A cysteine, the only one in its chain, lies at the site where this nanobody meets its target, a resolvase/invertase-type recombinase catalytic domain-containing protein from Nocardia. All structures and outcomes here are computed predictions, not measurements.

Target sequence: MKFRPTAVGYLRCDVSGAQQQWDEDQIRSVAKRMGYDLAKIVVVDGRGNERPLVGLKTTVTRLGAEAVFTASLAHFPGEDVPADLVRSVDVVTVSPENTYARAGASS

Starting nanobody: EVQLLESGGGEVQPGGSLRLSCAASGFTLSFRIMSWYRQAPGKQREWVSIILSNGNTYYAESVKGRFTISRDNAKNTLYLQMSSLRAEDTAVYYCARLKQYIDIDDLDGYIDYWGQGTLVTVKP

Co-folded model of the target and the binder:
Amino acid sequence: MKFRPTAVGYLRCDVSGAQQQWDEDQIRSVAKRMGYDLAKIVVVDGRGNERPLVGLKTTVTRLGAEAVFTASLAHFPGEDVPADLVRSVDVVTVSPENTYARAGASS
Amino acid sequence: EVQLLESGGGEVQPGGSLRLSCAASGFTLSFRIMSWYRQAPGKQREWVSIILSNGNTYYAESVKGRFTISRDNAKNTLYLQMSSLRAEDTAVYYCARLKQYIDIDDLDGYIDYWGQGTLVTVKP
């Protein structure tokens, strides 16, 4: 029996632009290398979207995900790790590669 | 009120071409993820093509190279240019609008409005 923690990918299509397929592929590759089961990639339409993280947060909760993978912090509002998200999941960027550990976890 | 009105269907010989139109009202089409689906008699509805709000396009393997999705932002209209048509392309074609977020690997659960459909018949 093999157990892998669940992860969810997150991209704004207005941020990825022409690189969206490459960003998706990088997220899949990095998540696999880090030992996650990447269950879904949530793609959000950012134009006219007042609440771009709703779909991501709903998906994270429904799947019990332990990490969120994205291309870069530019995909988040304010271009920073959302405090309420990182309270419950690790956040991983792939370009550049960084891990932002859950705020409640030991350093 | 959101409306999607398809037109342009009809009868065509194998190898022929048609252009389907989907006139959208009640929203700005270029700000949304839009798609074409089709349903052949006795079959489940299947995805044909998608255009993301950033303009990127994707196609089902069965139509790649033959169909082109596009839009005219000034007319708020989505198009499907079909060429090299075959008998298996006979179906009712539907325009659909997707939610503002999707699972890129499973689009079916993310449609929030359907058009009424336009029939395409490819005669043998």

Numbering runs sequentially along each chain, not by an antibody scheme. Initially, the binder's CDR2 loop meets that cysteine, Cys13, and hydrogen-bonds to target Gly17, Gln20 and Asp45. In CDR3, binder Gln100, Ile102 and Ile104 pair backbone to backbone with target Asp45, Val43 and Ile41. Each round makes one replacement in the best binder so far, the incumbent, which stays unless bettered.

Round 1 tests p.Tyr58Gln in CDR2, where tyrosine grazes target Gln20, Gln21 and Glu24. Relative to the incumbent, it seems to leave predicted complex formation unaffected. Glutamine only brushes Gln21, so one marginal contact probably substitutes for another.

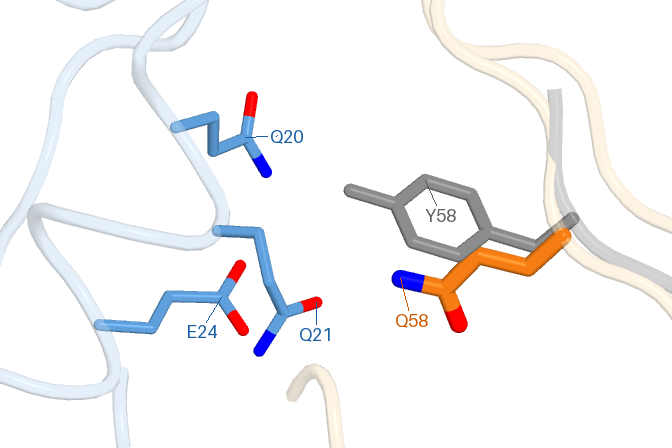
Binder p.Tyr58Gln, with the old side chain gray, the new one orange, and target Gln20, Gln21 and Glu24 blue. Only one of the repeated predictions is pictured each time, with dashes for its possible hydrogen bonds; the description keeps to bonds found in a majority of the models.

Round 2 makes p.Leu52Phe in CDR2, where leucine scarcely reaches target Gln20. It appears beneficial to predicted binding and joins the incumbent. The larger ring rests against target Cys13, Gln20 and Val43, presumably filling spare room, while binder Asn56 gains a hydrogen bond to Gln20.

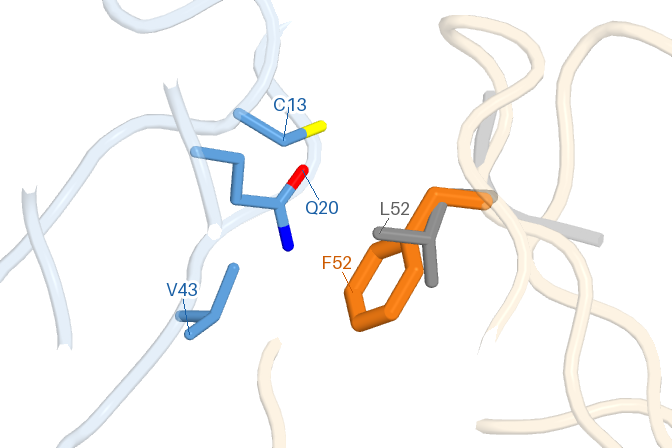
Binder p.Leu52Phe beside target Cys13, Gln20 and Val43.

Round 3 brings p.Ile104Met to CDR3, where isoleucine contacts target Ile41 through packing and a backbone bond. The computed verdict is an impaired binder. Methionine keeps the bond but leans on target Val43 instead; a flexible chain may fit this strand less snugly than a branched one.

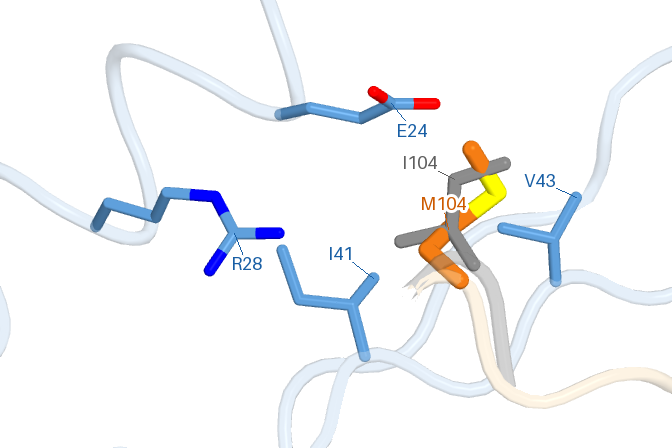
Binder p.Ile104Met beside target Glu24, Arg28, Ile41 and Val43.

Round 4 tries p.Tyr58Phe, removing the hydroxyl from a tyrosine that now lies against target Gln21 and hydrogen-bonds to Glu24. The model says this weakens the interface. Phenylalanine merely skims target Gln20, suggesting that the hydroxyl anchors the ring.

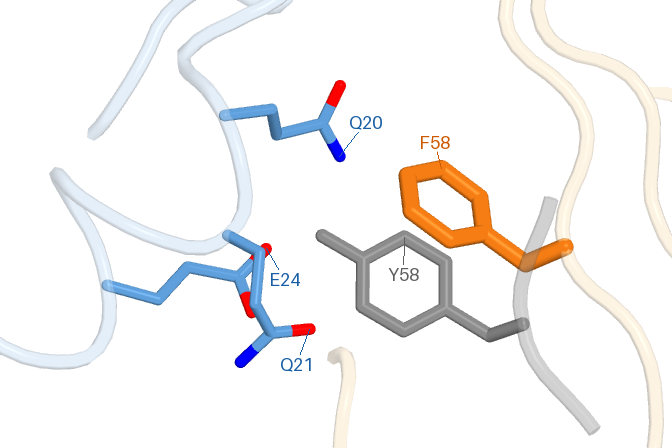
Binder p.Tyr58Phe beside target Gln20, Gln21 and Glu24.

Round 5 applies p.Asn56Ser in CDR2, where asparagine hydrogen-bonds to the target's Gly17 backbone and Gln20. The predicted binding verdict: greatly worsened. The model cannot place the binder reliably; serine may be too short to bridge those partners.

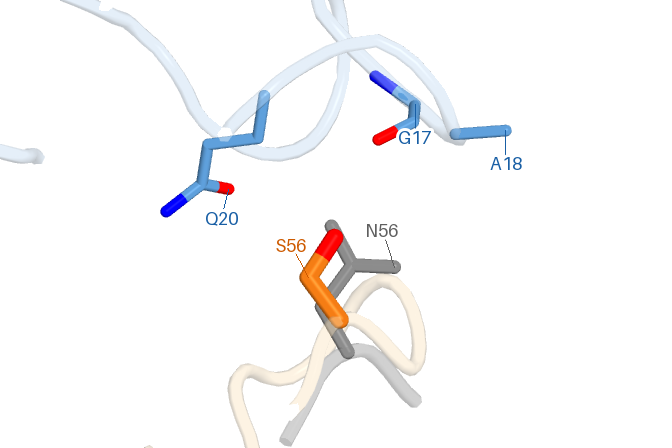
Binder p.Asn56Ser beside target Gly17, Ala18 and Gln20.

Round 6 introduces p.Ser53Lys at a CDR2 serine hydrogen-bonded to target Asp45. Against the incumbent, it seems to strongly disfavor modelled complex formation. No dependable pose emerges. Lysine complements aspartate in charge but is perhaps too long for this spot.

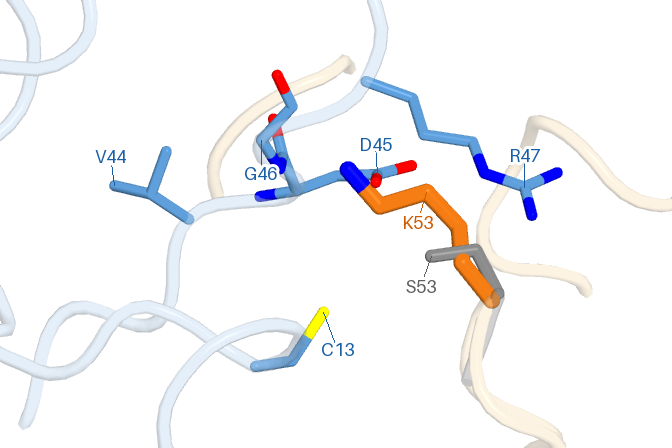
Binder p.Ser53Lys, laid onto the incumbent's pose, beside target Cys13, Asp45 and Arg47.

Round 7 reverses a CDR3 charge with p.Asp103Lys, where aspartate nestles against target Lys40 in a salt bridge. This appears highly detrimental to predicted binding. The complex's geometry becomes uncertain, plausibly through repulsion from target Lys40 and nearby Arg62.

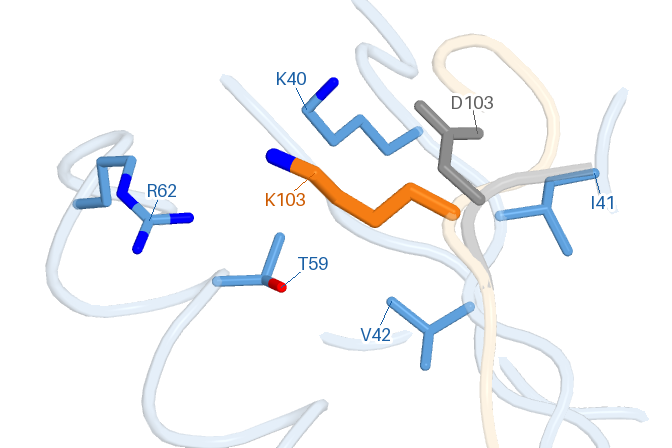
Binder p.Asp103Lys, laid onto the incumbent's pose, beside target Lys40, Thr59 and Arg62.

Round 8 tests p.Ser53Asp at the serine that bonds to target Asp45. The computed verdict is a severely impaired binder, with no trustworthy placement. Neighboring carboxylates would repel, but since both charges fare badly, small size and neutrality may be what counts.

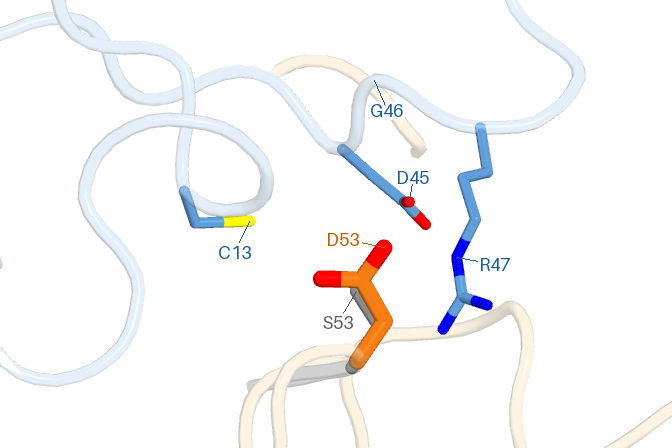
Binder p.Ser53Asp beside target Cys13, Asp45 and Arg47.

Round 9 makes p.Ile102His in CDR3, where isoleucine's backbone pairs with target Val43. The model says this greatly weakens the interface, and the pose is unresolved. Isoleucine favors an extended backbone, which the more polar histidine may support less well.

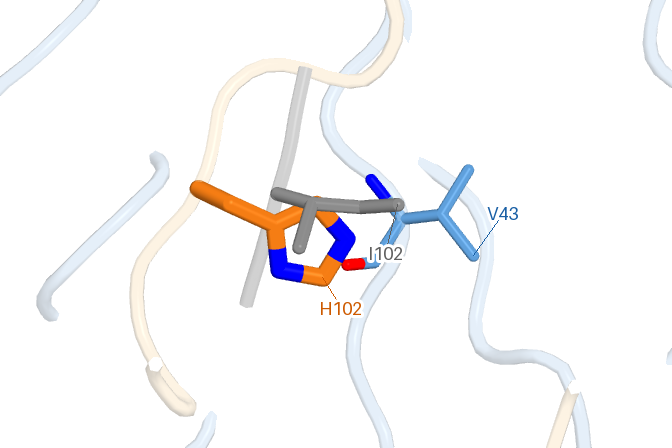
Binder p.Ile102His, laid onto the incumbent's pose, beside target Val43.

Round 10 tries p.Phe31Leu in CDR1, where the ring lies against target Arg47. The predicted binding verdict: steady, so phenylalanine stays. Leucine makes the same contact, which apparently needs no aromatic ring.

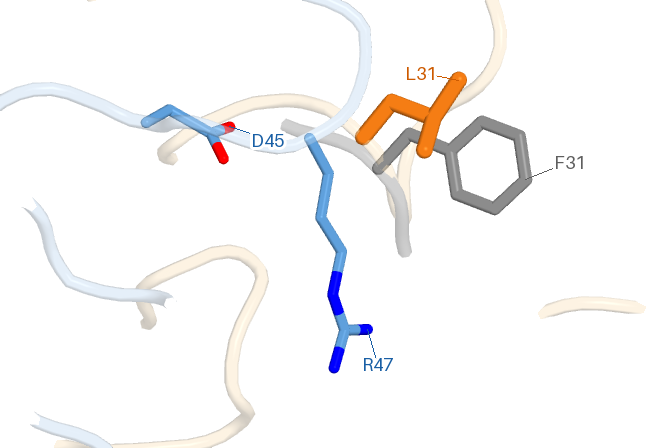
Binder p.Phe31Leu beside target Asp45 and Arg47.

Round 11 lengthens the salt-bridge partner of target Lys40 with p.Asp103Glu. This seems to strongly favor predicted complex formation, and the variant becomes the incumbent. Glutamate still touches Lys40 but now salt-bridges to target Arg62 and hydrogen-bonds to Thr59, probably thanks to its extra methylene. Binder Tyr101 also gains hydrogen bonds to the target's Thr59 and Gly55 backbone.

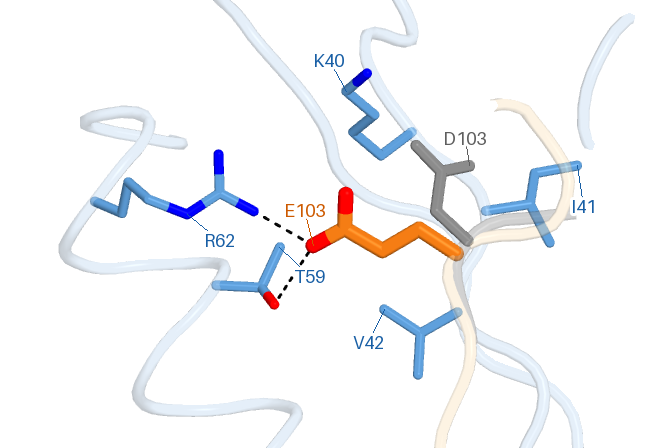
Binder p.Asp103Glu beside target Lys40, Thr59 and Arg62.

Round 12 applies p.Glu103Ala, trimming the side chain that spans target Lys40, Thr59 and Arg62. It appears detrimental to modelled binding. Alanine retains only the Lys40 contact, and binder Tyr101 loses its new bonds, suggesting that the carboxylate organizes this corner.

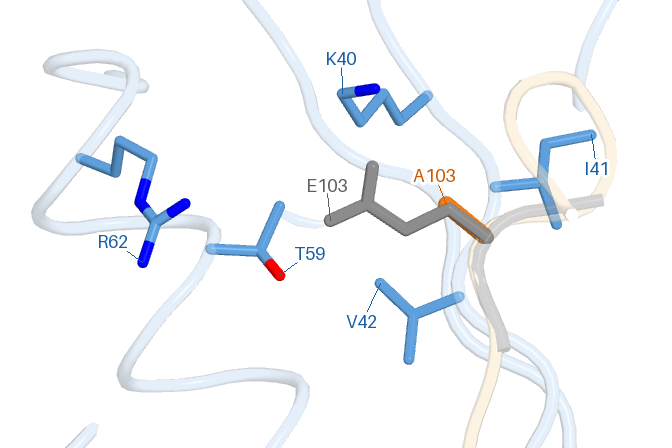
Binder p.Glu103Ala beside target Lys40, Thr59 and Arg62.

Round 13 is the reversion p.Phe52Leu, removing a ring currently seated on target Gln20 and Val43. The computed verdict is a greatly impaired binder. Leucine hardly meets Gln20, and binder Asn56 and Tyr58 lose contacts too, so the ring likely steadies its loop.

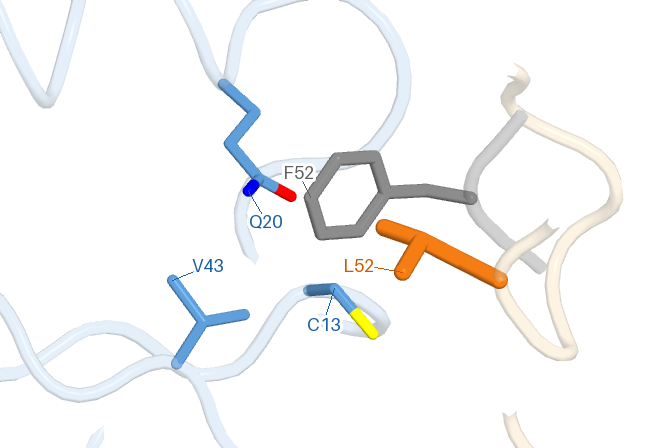
Binder p.Phe52Leu beside target Cys13, Gln20 and Val43.

Round 14 introduces p.Asn56His at the amide bonded to the target's Gly17 backbone and Gln20. The model says this sharply weakens the interface. Histidine presses against Gln20 but makes neither hydrogen bond, probably because its ring presents polar atoms in different places.

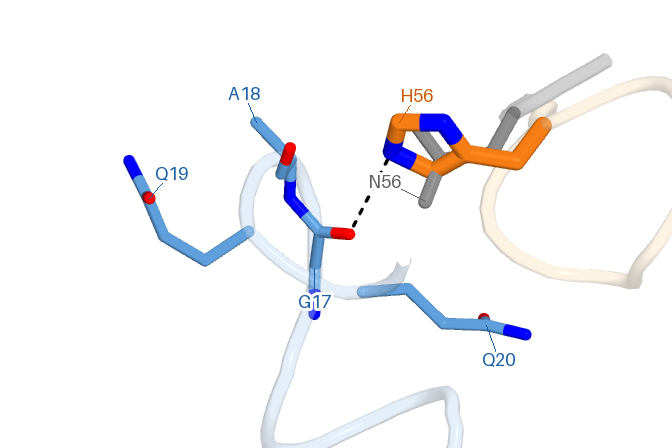
Binder p.Asn56His beside target Gly17, Ala18, Gln19 and Gln20.

Round 15 tests p.Ile104Ser, where isoleucine covers target Ile41 and Val43. The predicted binding verdict: much worsened. Serine preserves the backbone bond to Ile41 and adds a hydrogen bond to target Arg28, which apparently cannot repay the lost hydrophobic packing. Some CDR2 contacts also disappear.

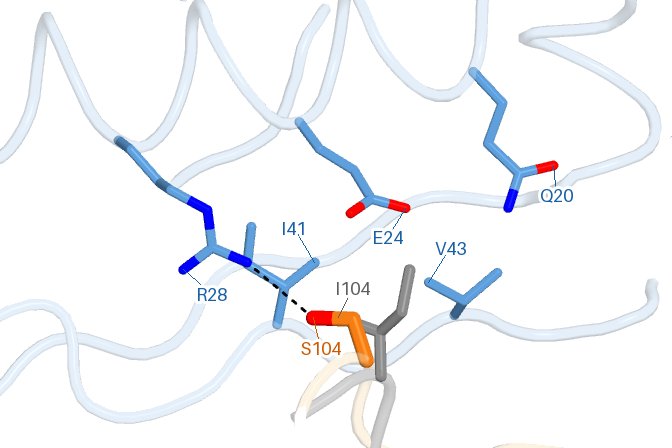
Binder p.Ile104Ser beside target Arg28, Ile41 and Val43.

Round 16 makes p.Asn54Tyr in CDR2, where asparagine hydrogen-bonds to the target's Gln20 and its Cys13 and Gly17 backbones. Relative to the incumbent, it seems to disfavor computed complex formation. Tyrosine lies against target Cys13 and Asp14, likely a poor exchange for that polar network.

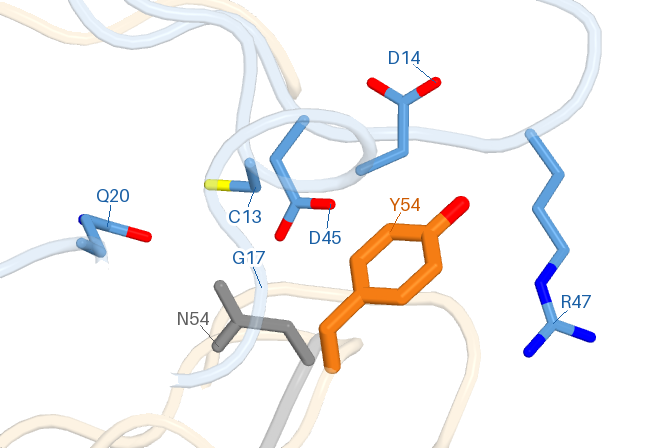
Binder p.Asn54Tyr beside target Cys13, Asp14, Gly17 and Gln20.

Round 17 tries p.Tyr58Arg, where tyrosine rests on target Gln21 and Glu24, hydrogen-bonding to the latter. It appears beneficial to predicted binding and enters the incumbent. Arginine hydrogen-bonds to Gln21 and salt-bridges to Glu24, while binder Arg32 gains a salt bridge with target Asp45. Charge pairing plausibly outweighs losses elsewhere, including binder Asn56's bond to target Gln20.

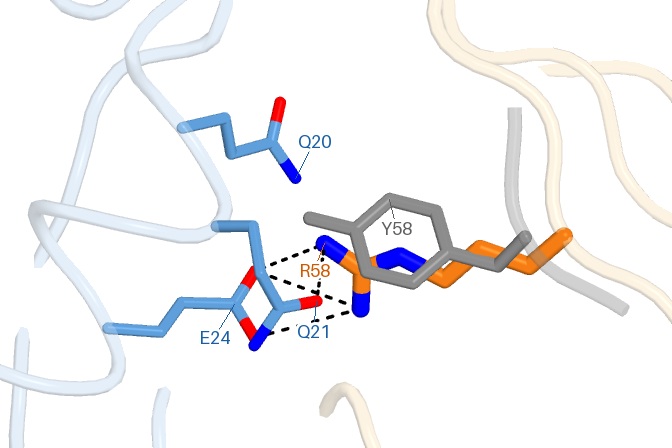
Binder p.Tyr58Arg beside target Gln20, Gln21 and Glu24.

Round 18 applies p.Asn56Tyr, where asparagine still bonds to the target's Gly17 backbone. The model says this weakens the interface. Tyrosine contacts target Gln20 and hydrogen-bonds to Gln21, but losing the backbone bond and binder Arg32's salt bridge may cost more.

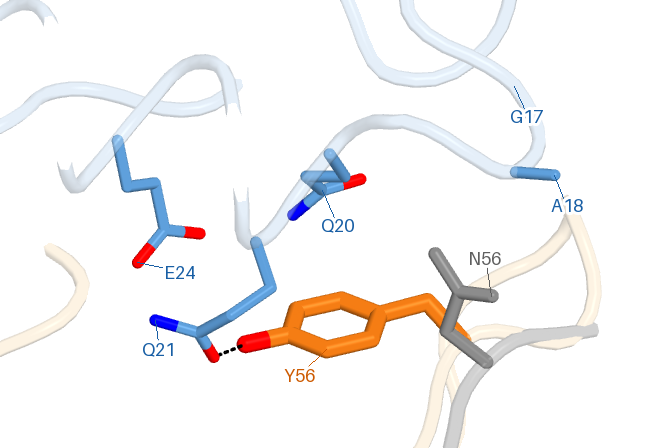
Binder p.Asn56Tyr beside target Gly17, Gln20 and Gln21.

Round 19 introduces p.Phe31Glu at the ring touching target Arg47. The computed verdict is an equivalent binder, so the incumbent stands. Glutamate only grazes target Asp45 and forms no salt bridge with Arg47, suggesting that this position contributes little.

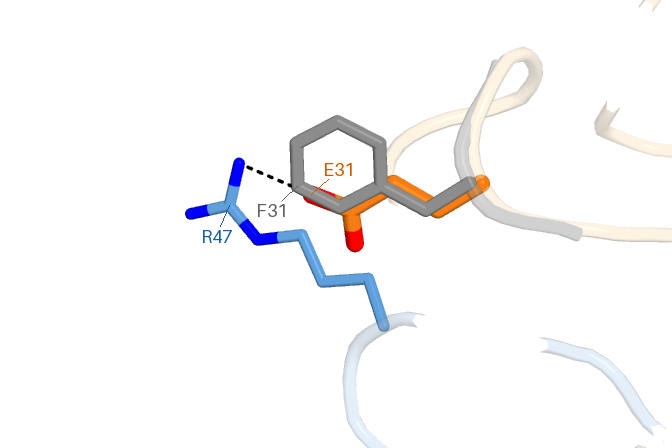
Binder p.Phe31Glu beside target Arg47.

The best design overall carries p.Leu52Phe/p.Tyr58Arg/p.Asp103Glu. It is predicted to bind far better than the start, with a confidently modelled interface.

Final sequence: EVQLLESGGGEVQPGGSLRLSCAASGFTLSFRIMSWYRQAPGKQREWVSIIFSNGNTRYAESVKGRFTISRDNAKNTLYLQMSSLRAEDTAVYYCARLKQYIEIDDLDGYIDYWGQGTLVTVKP

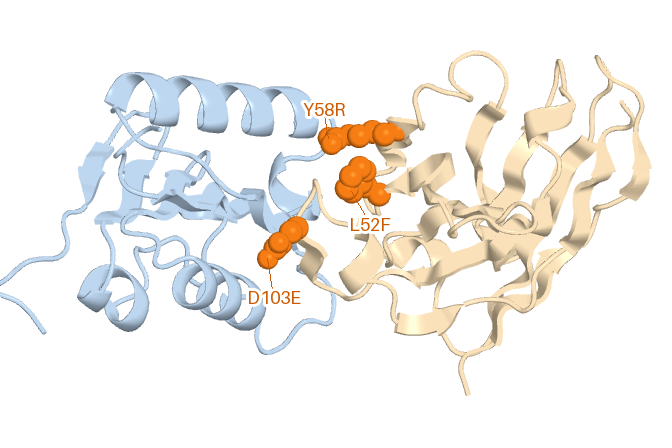
The whole final complex, with the target pale blue, the binder pale orange and side chains differing from the start as orange spheres.

Against this target, the predictions favor a CDR3 that pairs with the strand bearing target Ile41 and Val43, using branched, hydrophobic isoleucines at binder positions 102 and 104. Between them belongs glutamate, an acid long enough to reach target Thr59 and Arg62. In CDR2, they favor phenylalanine at 52 against target Cys13 and Gln20, a small serine at 53 for target Asp45, asparagines at 54 and 56 to bond with the target's backbone, and arginine at 58 opposite target Glu24. Binder position 31 tolerates both leucine and glutamate.

On the binder, the predictions advise against charge at 53, lysine or alanine at 103, histidine at 102, methionine or serine at 104, leucine at 52 and phenylalanine at 58. They also discourage trading either asparagine's backbone hydrogen bonds for ring packing, or shortening Asn56 to serine.